# Editing a nanobody against ribonuclease VapC

The target is ribonuclease VapC from Chitinophagaceae: MSGSKFLADTNILLYILDANEAVRPFLEDELYVSEISVIELLGLKGITQKQSAIRQALLDTCTIVYLNEAIRSLAISMKQQKVIKVPDAIIAASALQMGLPLLTADKGFKKIQQLPLLLIEP

The starting nanobody, numbered sequentially along its chain: QVQLVESGGGLVQTGDSLRLSCAASGRTSSILVMGWFRQAPGKERELVAAISWSGRFIYYADFAKGRFTISRDNAKNMLYLRMSSLKPEDTAVYYCAAVVLSKDGGGLNDFKYWGQGTQVTVSS

Structure prediction before any mutation:
């Protein structure tokens, strides 16, 4: 690994699969993902065996962050303070707990206090 | 660029075993997943097995489960398919293929790099 470490949301993984230019600078970085993103990426309705194999191989290059008590507590606090959906709260809480910047295209994460963001524009 | 070269095909009898090899060269550090496909006459190419770069993810098609084993030797940049209990229905051209993570673009939604294929013929 020749680069930095980031927690990526689900849409970043989709941009990587589509070879979106906005994610190209991050392709050699170490990516962490929430287990929420694993569910969203592999839970595609009508997913083919070939799509599933490619998506699982991409996830295999990432470090998966699982929900635990600390992440849950942070996500609960975010929900109490901000209008935020549960999946997004868990993703943001995972980044905070790991001490990692969140790599995302979703400007909605700006409202999360103390969350370092790397915003991309796809 | 990644180049893939298959070997190990041939004519065998029902019940035999055979090991296919695929040598990868070029920018092999960018390989995300490798797989084996096969194509029988008059049929579409179908995925047989796939393995991720780390080896932690392995997929087998239903017809391959319990009979075929995919493996990698990353030090040698080799992909293998050990086929046992071969049946006439396994007769096909077998292709090595790869999905490559590239900074130069190109989607990762399909296998883009292919070998020339190696014929496997299983007689009755």

All structures and outcomes here are computed predictions, not laboratory measurements.

## Leu32→Ile, Gly107→Phe and Leu108→Trp

How is this variant predicted to bind compared with the starting design?

Much more weakly. In the starting binder, Leu32 in CDR1 rests against target Ala57 and Leu58. In CDR3, Leu108 lies against target Ile16 and Leu17, sharing a backbone hydrogen bond with the latter, while Gly107 grazes the surface. Two bulky rings may crowd this loop, but the variant has no reliable pose to confirm it.

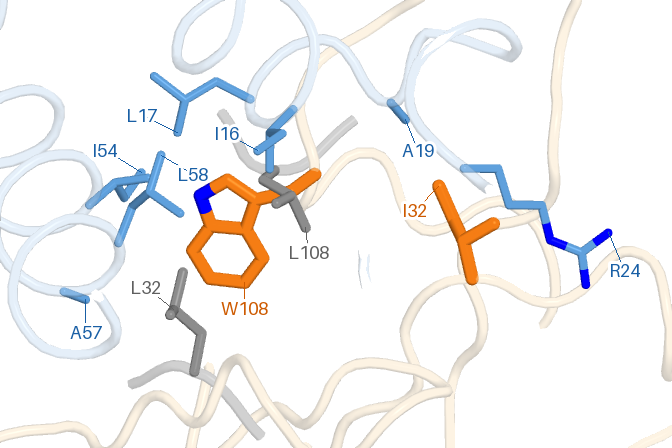
Leu108→Trp and Leu32→Ile near target Leu17 and Leu58, with old side chains gray, new ones orange and target residues blue. Each close-up shows one of several predicted models, with close polar atoms joined by dashes; the text goes by what most predictions agree on, which may be fewer bonds.

## Arg56→Lys, Leu101→Phe and Asn109→Met

Do these edits favor or disfavor predicted binding?

They strongly disfavor it. Binder Arg56 in CDR2 forms a salt bridge and a hydrogen bond with target Asp60. In CDR3, Asn109 hydrogen-bonds to target Leu17 and Asp18, while Leu101 makes little contact. Lysine keeps the charge but lacks arginine's broad bonding group, which may matter, though the variant's placement is uncertain.

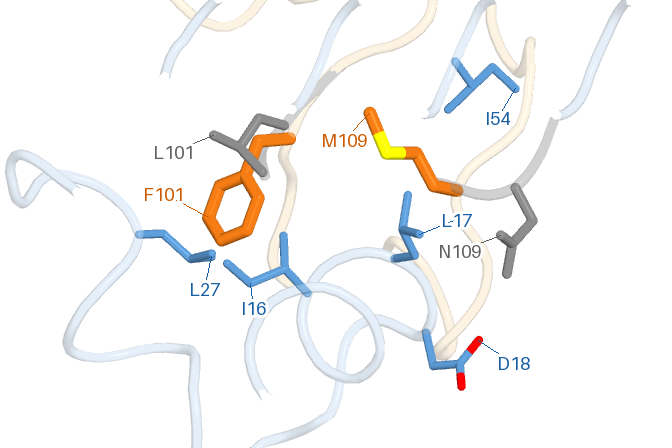
Leu101→Phe and Asn109→Met, overlaid on the earlier pose near target Leu17 and Leu27.

## Gly107→Ala and Asn109→Ser

Is this variant expected to keep, gain or lose binding?

It is likely to lose a great deal. No dependable pose emerges. Alanine may restrict a backbone shape that glycine allows, and serine may be too short for the binder's hydrogen bonds to target Leu17 and Asp18.

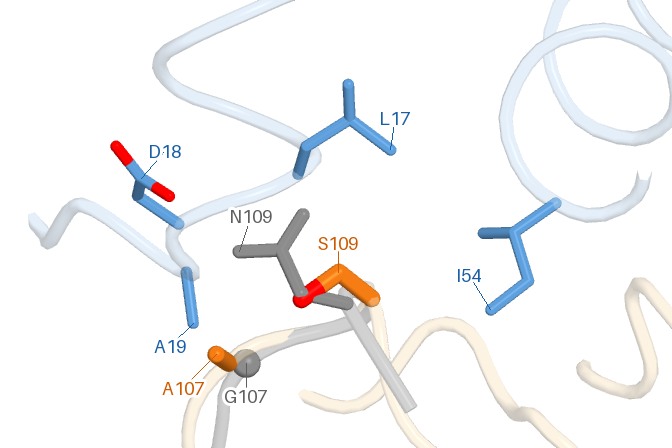
Asn109→Ser and Gly107→Ala beside target Leu17, Asp18 and Ala19.

## Ala50→Leu, Asn109→Ser and Asp110→Thr

Is the binder predicted to bind better with these edits?

No, far worse. Binder Ala50 in CDR2 only brushes target Ala53, but Asp110 in CDR3 forms a salt bridge with target Lys50, which neutral threonine cannot replace. With three edits and no clear pose, the cause stays open.

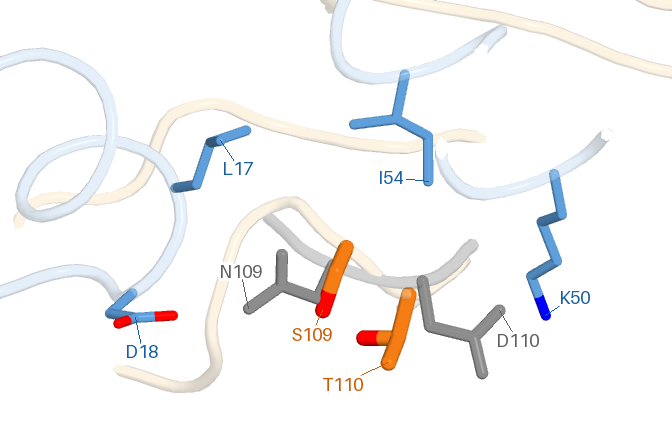
Asn109→Ser and Asp110→Thr near target Asp18 and Lys50.

## Arg56→His and Lys103→Asn

How does this variant's predicted binding compare with that of the current lead, still the starting design?

It is weaker. Binder Arg56 pairs with target Asp60, and Lys103 in CDR3 with target Glu28. Shorter, largely uncharged replacements would probably forfeit both salt bridges, although the new pose is unresolved.

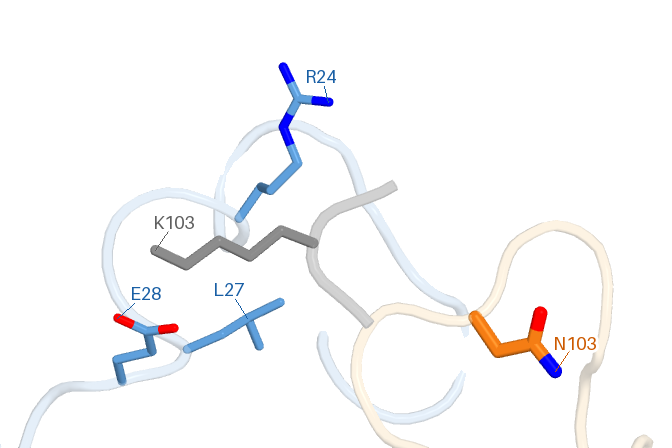
Lys103→Asn, overlaid on the earlier pose near target Arg24 and Glu28.

## Leu32→Trp and Lys103→Trp

Does this pair favor or disfavor modelled binding?

It favors binding, and this variant becomes the current lead. Binder Trp103 gives up the salt bridge to target Glu28 but spreads across target Ala19, Asn20, Glu21, Arg24 and Leu27. Binder Trp32 keeps contact with target Leu58 and trades Ala57 for Thr61. Broad aromatic packing plausibly outweighs the losses, including binder Ser52's hydrogen bond to target Asp60, but neither edit is isolated.

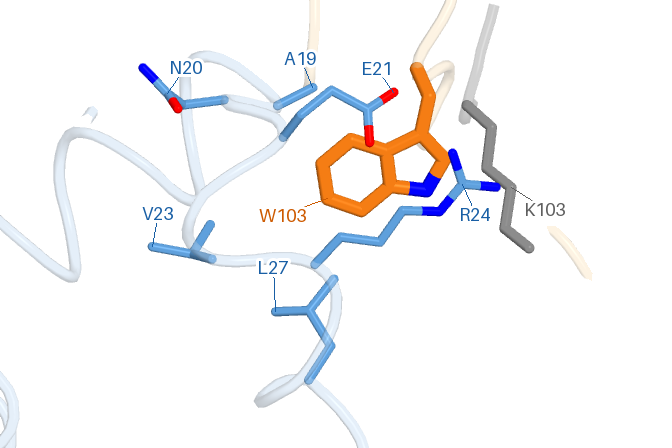
Lys103→Trp near target Ala19, Arg24 and Leu27, with the old binder overlaid on the new pose.

## Tyr59→Leu and Asn109→Leu

Should this variant be expected to keep, gain or lose binding?

A large loss is likely. In CDR2, binder Leu59 still touches target Gln49 and Ala53 but lacks tyrosine's hydrogen bond to Gln49. Binder Leu109 stays against target Leu17, now bonding through its backbone, and drops the bond to Asp18. Binder Trp32, Phe37 and Leu108 also lose contacts, suggesting a poorer overall fit.

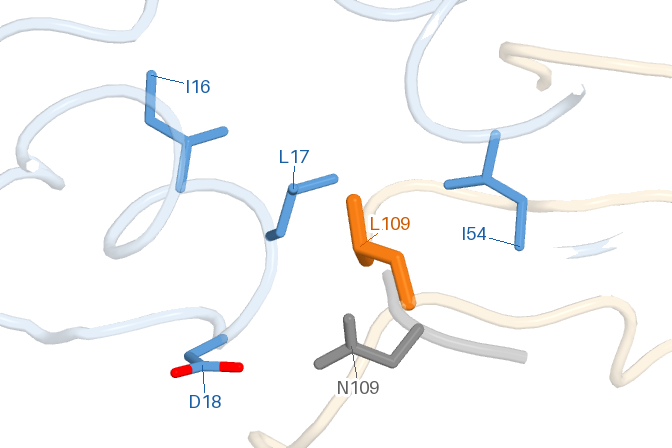
Asn109→Leu beside target Leu17, Asp18 and Ile54.

## Asn109→Leu and Asp110→His

Does modelled binding improve with these edits?

No, it is much worse, with no trustworthy pose. The binder loses the side chains that hydrogen-bond to target Asp18 and pair with target Lys50. Histidine offers that lysine no negative charge, a plausible contributor.

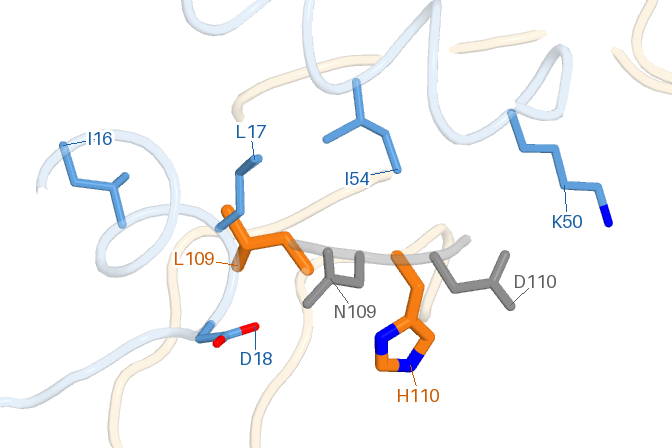
Asn109→Leu and Asp110→His near target Leu17 and Lys50.

## Tyr59→Asp, Asp110→Glu and Phe111→Tyr

How tightly is this variant predicted to bind relative to the current lead?

Far less tightly. Binder Tyr59 covers target Gln49 and Ala53, and Phe111 in CDR3 sits against target Lys50 and Ile54. The edits remove one ring, make the other more polar and lengthen the acid facing target Lys50. Without a settled pose, their effects cannot be separated.

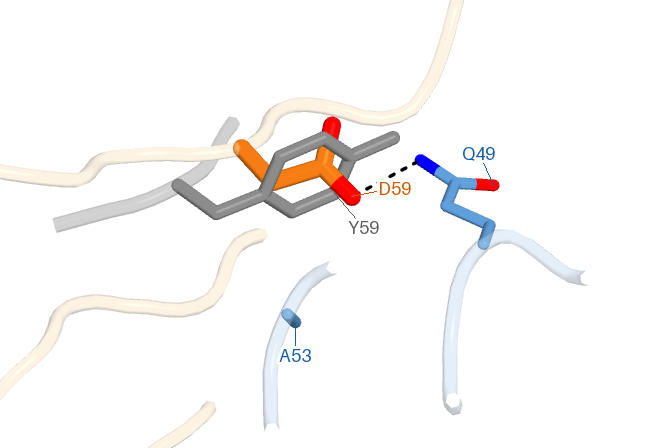
Tyr59→Asp near target Gln49 and Ala53.

## Arg56→Lys and Gly107→Phe

Is predicted binding favored or disfavored by this pair?

It is heavily disfavored. Binder Lys56 still touches target Asp60 but loses both the salt bridge and the hydrogen bond, so charge alone seems insufficient. Binder Phe107 reaches target Asp18, while Asn109 loses its hold on target Leu17 and Trp103 slips off target Glu21.

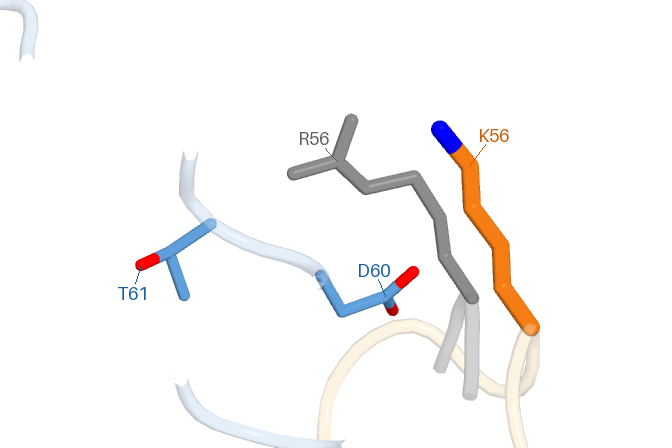
Arg56→Lys beside target Asp60 and Thr61.

## Val33→Ala, Tyr59→Leu and Asn109→Leu

Is this variant likely to keep, gain or lose predicted binding?

It is likely to gain, and it becomes the current lead. Binder Ala33 in CDR1 settles against target Ala57, which valine only skimmed. Binder Leu59 meets target Gln49 and Ser52, and Leu109 trades asparagine's hydrogen bonds for nonpolar contact with target Leu17 and Ile54. Binder Ser52 regains its bond to target Asp60, although Phe57 and Val99 lose some packing.

The same two leucines fared badly without Val33→Ala, so that edit makes the difference in this combination. The smaller side chain may let the binder sit closer to the helix.

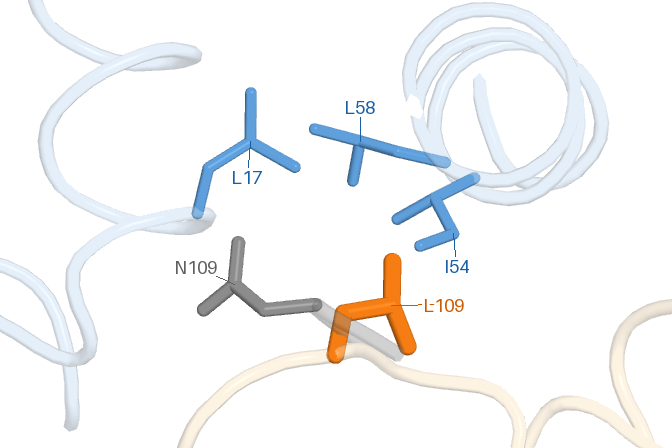
Asn109→Leu near target Leu17, Ile54 and Leu58, with the old binder overlaid on the new pose.

## Leu108→Met and Phe111→Tyr

Is the binder expected to bind better with this pair?

No, far worse. Binder Leu108 contacts target Asp18, and Phe111 lies against target Lys50, Ala53 and Ile54. An added hydroxyl may suit that largely nonpolar patch poorly, but the pose is uncertain and Phe111→Tyr again comes with other edits.

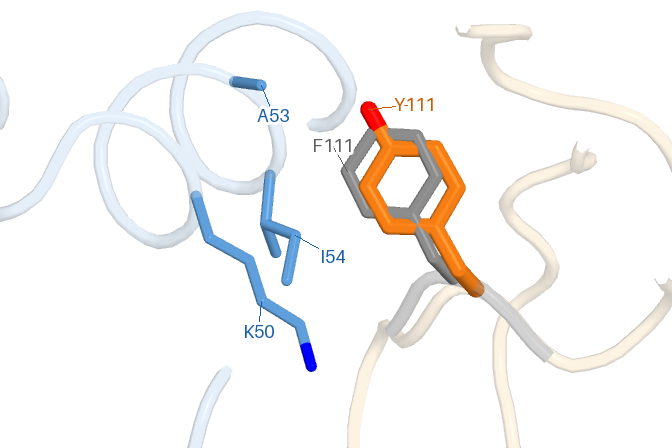
Phe111→Tyr near target Lys50, Ala53 and Ile54.

## Ser54→Thr and Leu109→Ile

How does this variant bind in the prediction, compared with the current lead?

More weakly. Binder Thr54 in CDR2 preserves serine's hydrogen bonds to target Asp60 and adds packing there. Binder Ile109 keeps target Leu17 but loses Ile54. Isoleucine branches closer to the backbone and may fit this spot less well than leucine.

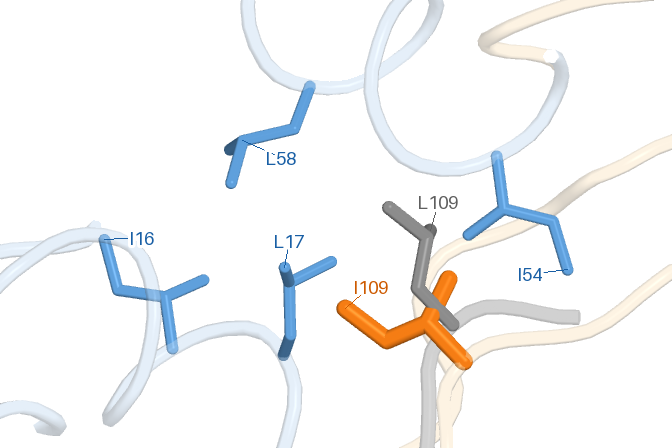
Leu109→Ile among target Leu17, Ile54 and Leu58.

## Ala50→Trp and Ser52→Asn

Do these edits favor or disfavor computed binding?

They disfavor it sharply, leaving no convincing pose. Binder Ala50 sits near target Ala53, and Ser52 hydrogen-bonds to target Asp60. Enlarging both CDR2 residues may push the binder away from the helix.

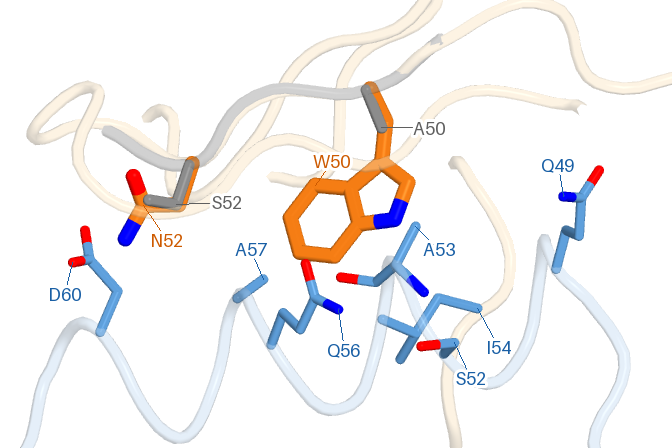
Ser52→Asn and Ala50→Trp, overlaid on the earlier pose near target Ala53 and Asp60.

## Trp32→Tyr and Leu108→Asn

Is this variant expected to keep, gain or lose binding?

A large gain is likely, and it becomes the current lead. Binder Tyr32 touches target Ala57, Leu58 and Thr61, just as tryptophan did. Binder Asn108 only skims the surface where leucine rested on target Asp18. Binder Leu101 gains target Ala19, while Phe111 loses target Ala53. These modest shifts do not explain so large an improvement.

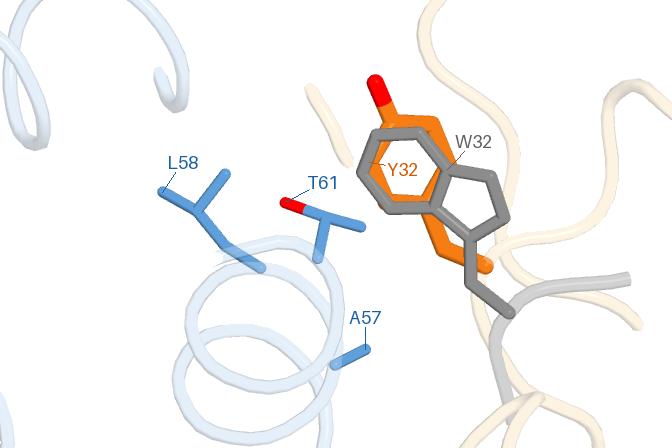
Trp32→Tyr against target Ala57, Leu58 and Thr61.

## Ser102→Asp, Trp103→Lys and Asn108→Leu

Is predicted binding better with these edits?

No, it is much worse. Binder Lys103 restores the salt bridge to target Glu28 but surrenders tryptophan's broad coverage from target Ala19 to Leu27, a likely cost. Binder Asp102 loses serine's faint contact, and Leu108 remains marginal. Binder Tyr32 also comes away from target Ala57 and Leu58.

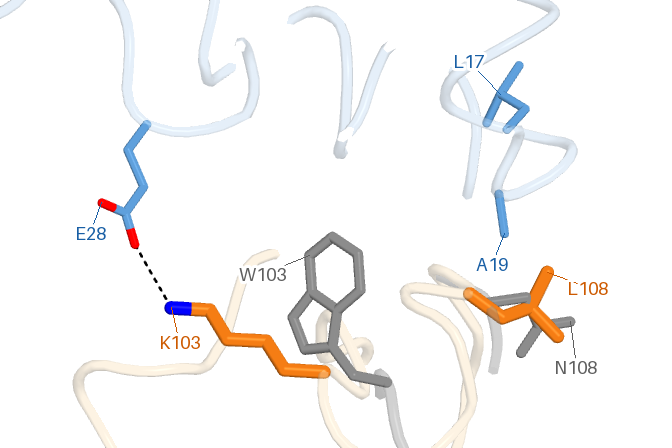
Trp103→Lys and Asn108→Leu near target Ala19 and Glu28, with the old binder overlaid on the new pose.

## Tyr32→His, Phe57→Thr and Phe111→Leu

How is this variant modelled to bind compared with the current lead?

Much more weakly, with no secure placement. Binder Tyr32 covers target Leu58, Phe57 in CDR2 covers target Gln56, Leu59 and Asp60, and Phe111 covers target Lys50 and Ile54. Shrinking all three probably removes too much packing along this helix.

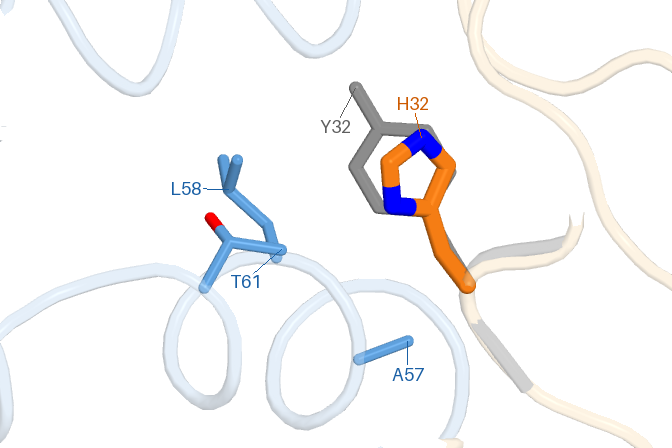
Tyr32→His, overlaid on the earlier pose near target Ala57, Leu58 and Thr61.

## Asn108→Lys and Leu109→Ile

Does this pair favor or disfavor predicted binding?

It strongly disfavors it. Binder Lys108 forms no salt bridge with nearby target Asp18. Binder Ile109 keeps its backbone bond to target Leu17 and its contact with Ile54, but trades packing on Leu17 and Leu58 for Ile16. Binder Tyr32 also loses target Ala57 and Leu58, suggesting a shifted fit.

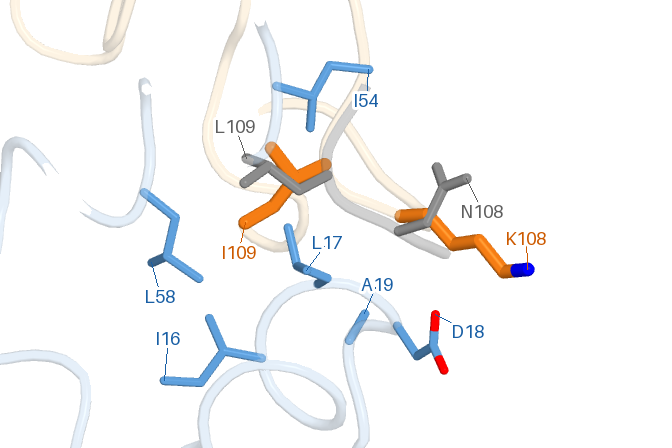
Leu109→Ile and Asn108→Lys near target Leu17, Asp18 and Leu58.

## What this target wants from a binder

The best design carries Leu32→Tyr, Val33→Ala, Tyr59→Leu, Lys103→Trp, Leu108→Asn and Asn109→Leu. It has a confidently modelled interface and is predicted to bind far better than the starting design.

Its sequence is: QVQLVESGGGLVQTGDSLRLSCAASGRTSSIYAMGWFRQAPGKERELVAAISWSGRFILYADFAKGRFTISRDNAKNMLYLRMSSLKPEDTAVYYCAAVVLSWDGGGNLDFKYWGQGTQVTVSS

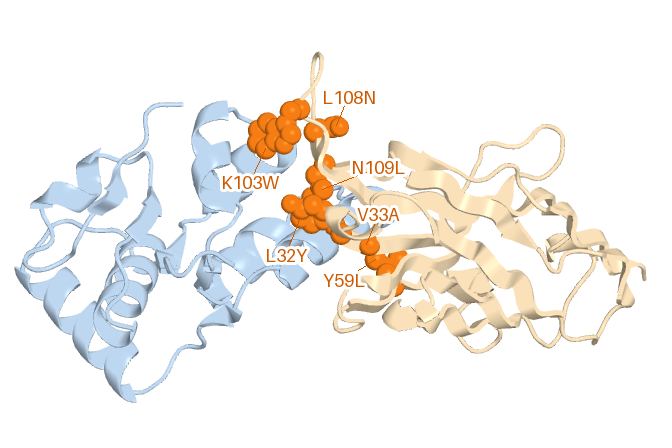
The final complex, with the target pale blue, the binder pale orange and changed side chains as orange spheres.

The predictions favor broad aromatic and nonpolar packing. Binder Tyr32 covers target Ala57, Leu58 and Thr61, Trp103 spans the patch around target Arg24, and Phe57 and Phe111 lie along the helix. Binder Leu109 links target Leu17, Ile54 and Leu58. It and binder Leu59 are favored when accompanied by a small alanine at 33, while polar asparagine is accommodated at the lightly contacting position 108.

They also favor keeping the polar anchors: binder Ser52, Ser54 and Arg56 around target Asp60, and binder Asp110 opposite target Lys50.

Variants that replace binder Arg56 or Asp110, enlarge Ala50 or Gly107, or put isoleucine at 109 or tyrosine at 111 all fare worse in the predictions. These changes are best avoided, though each is tested only alongside other edits.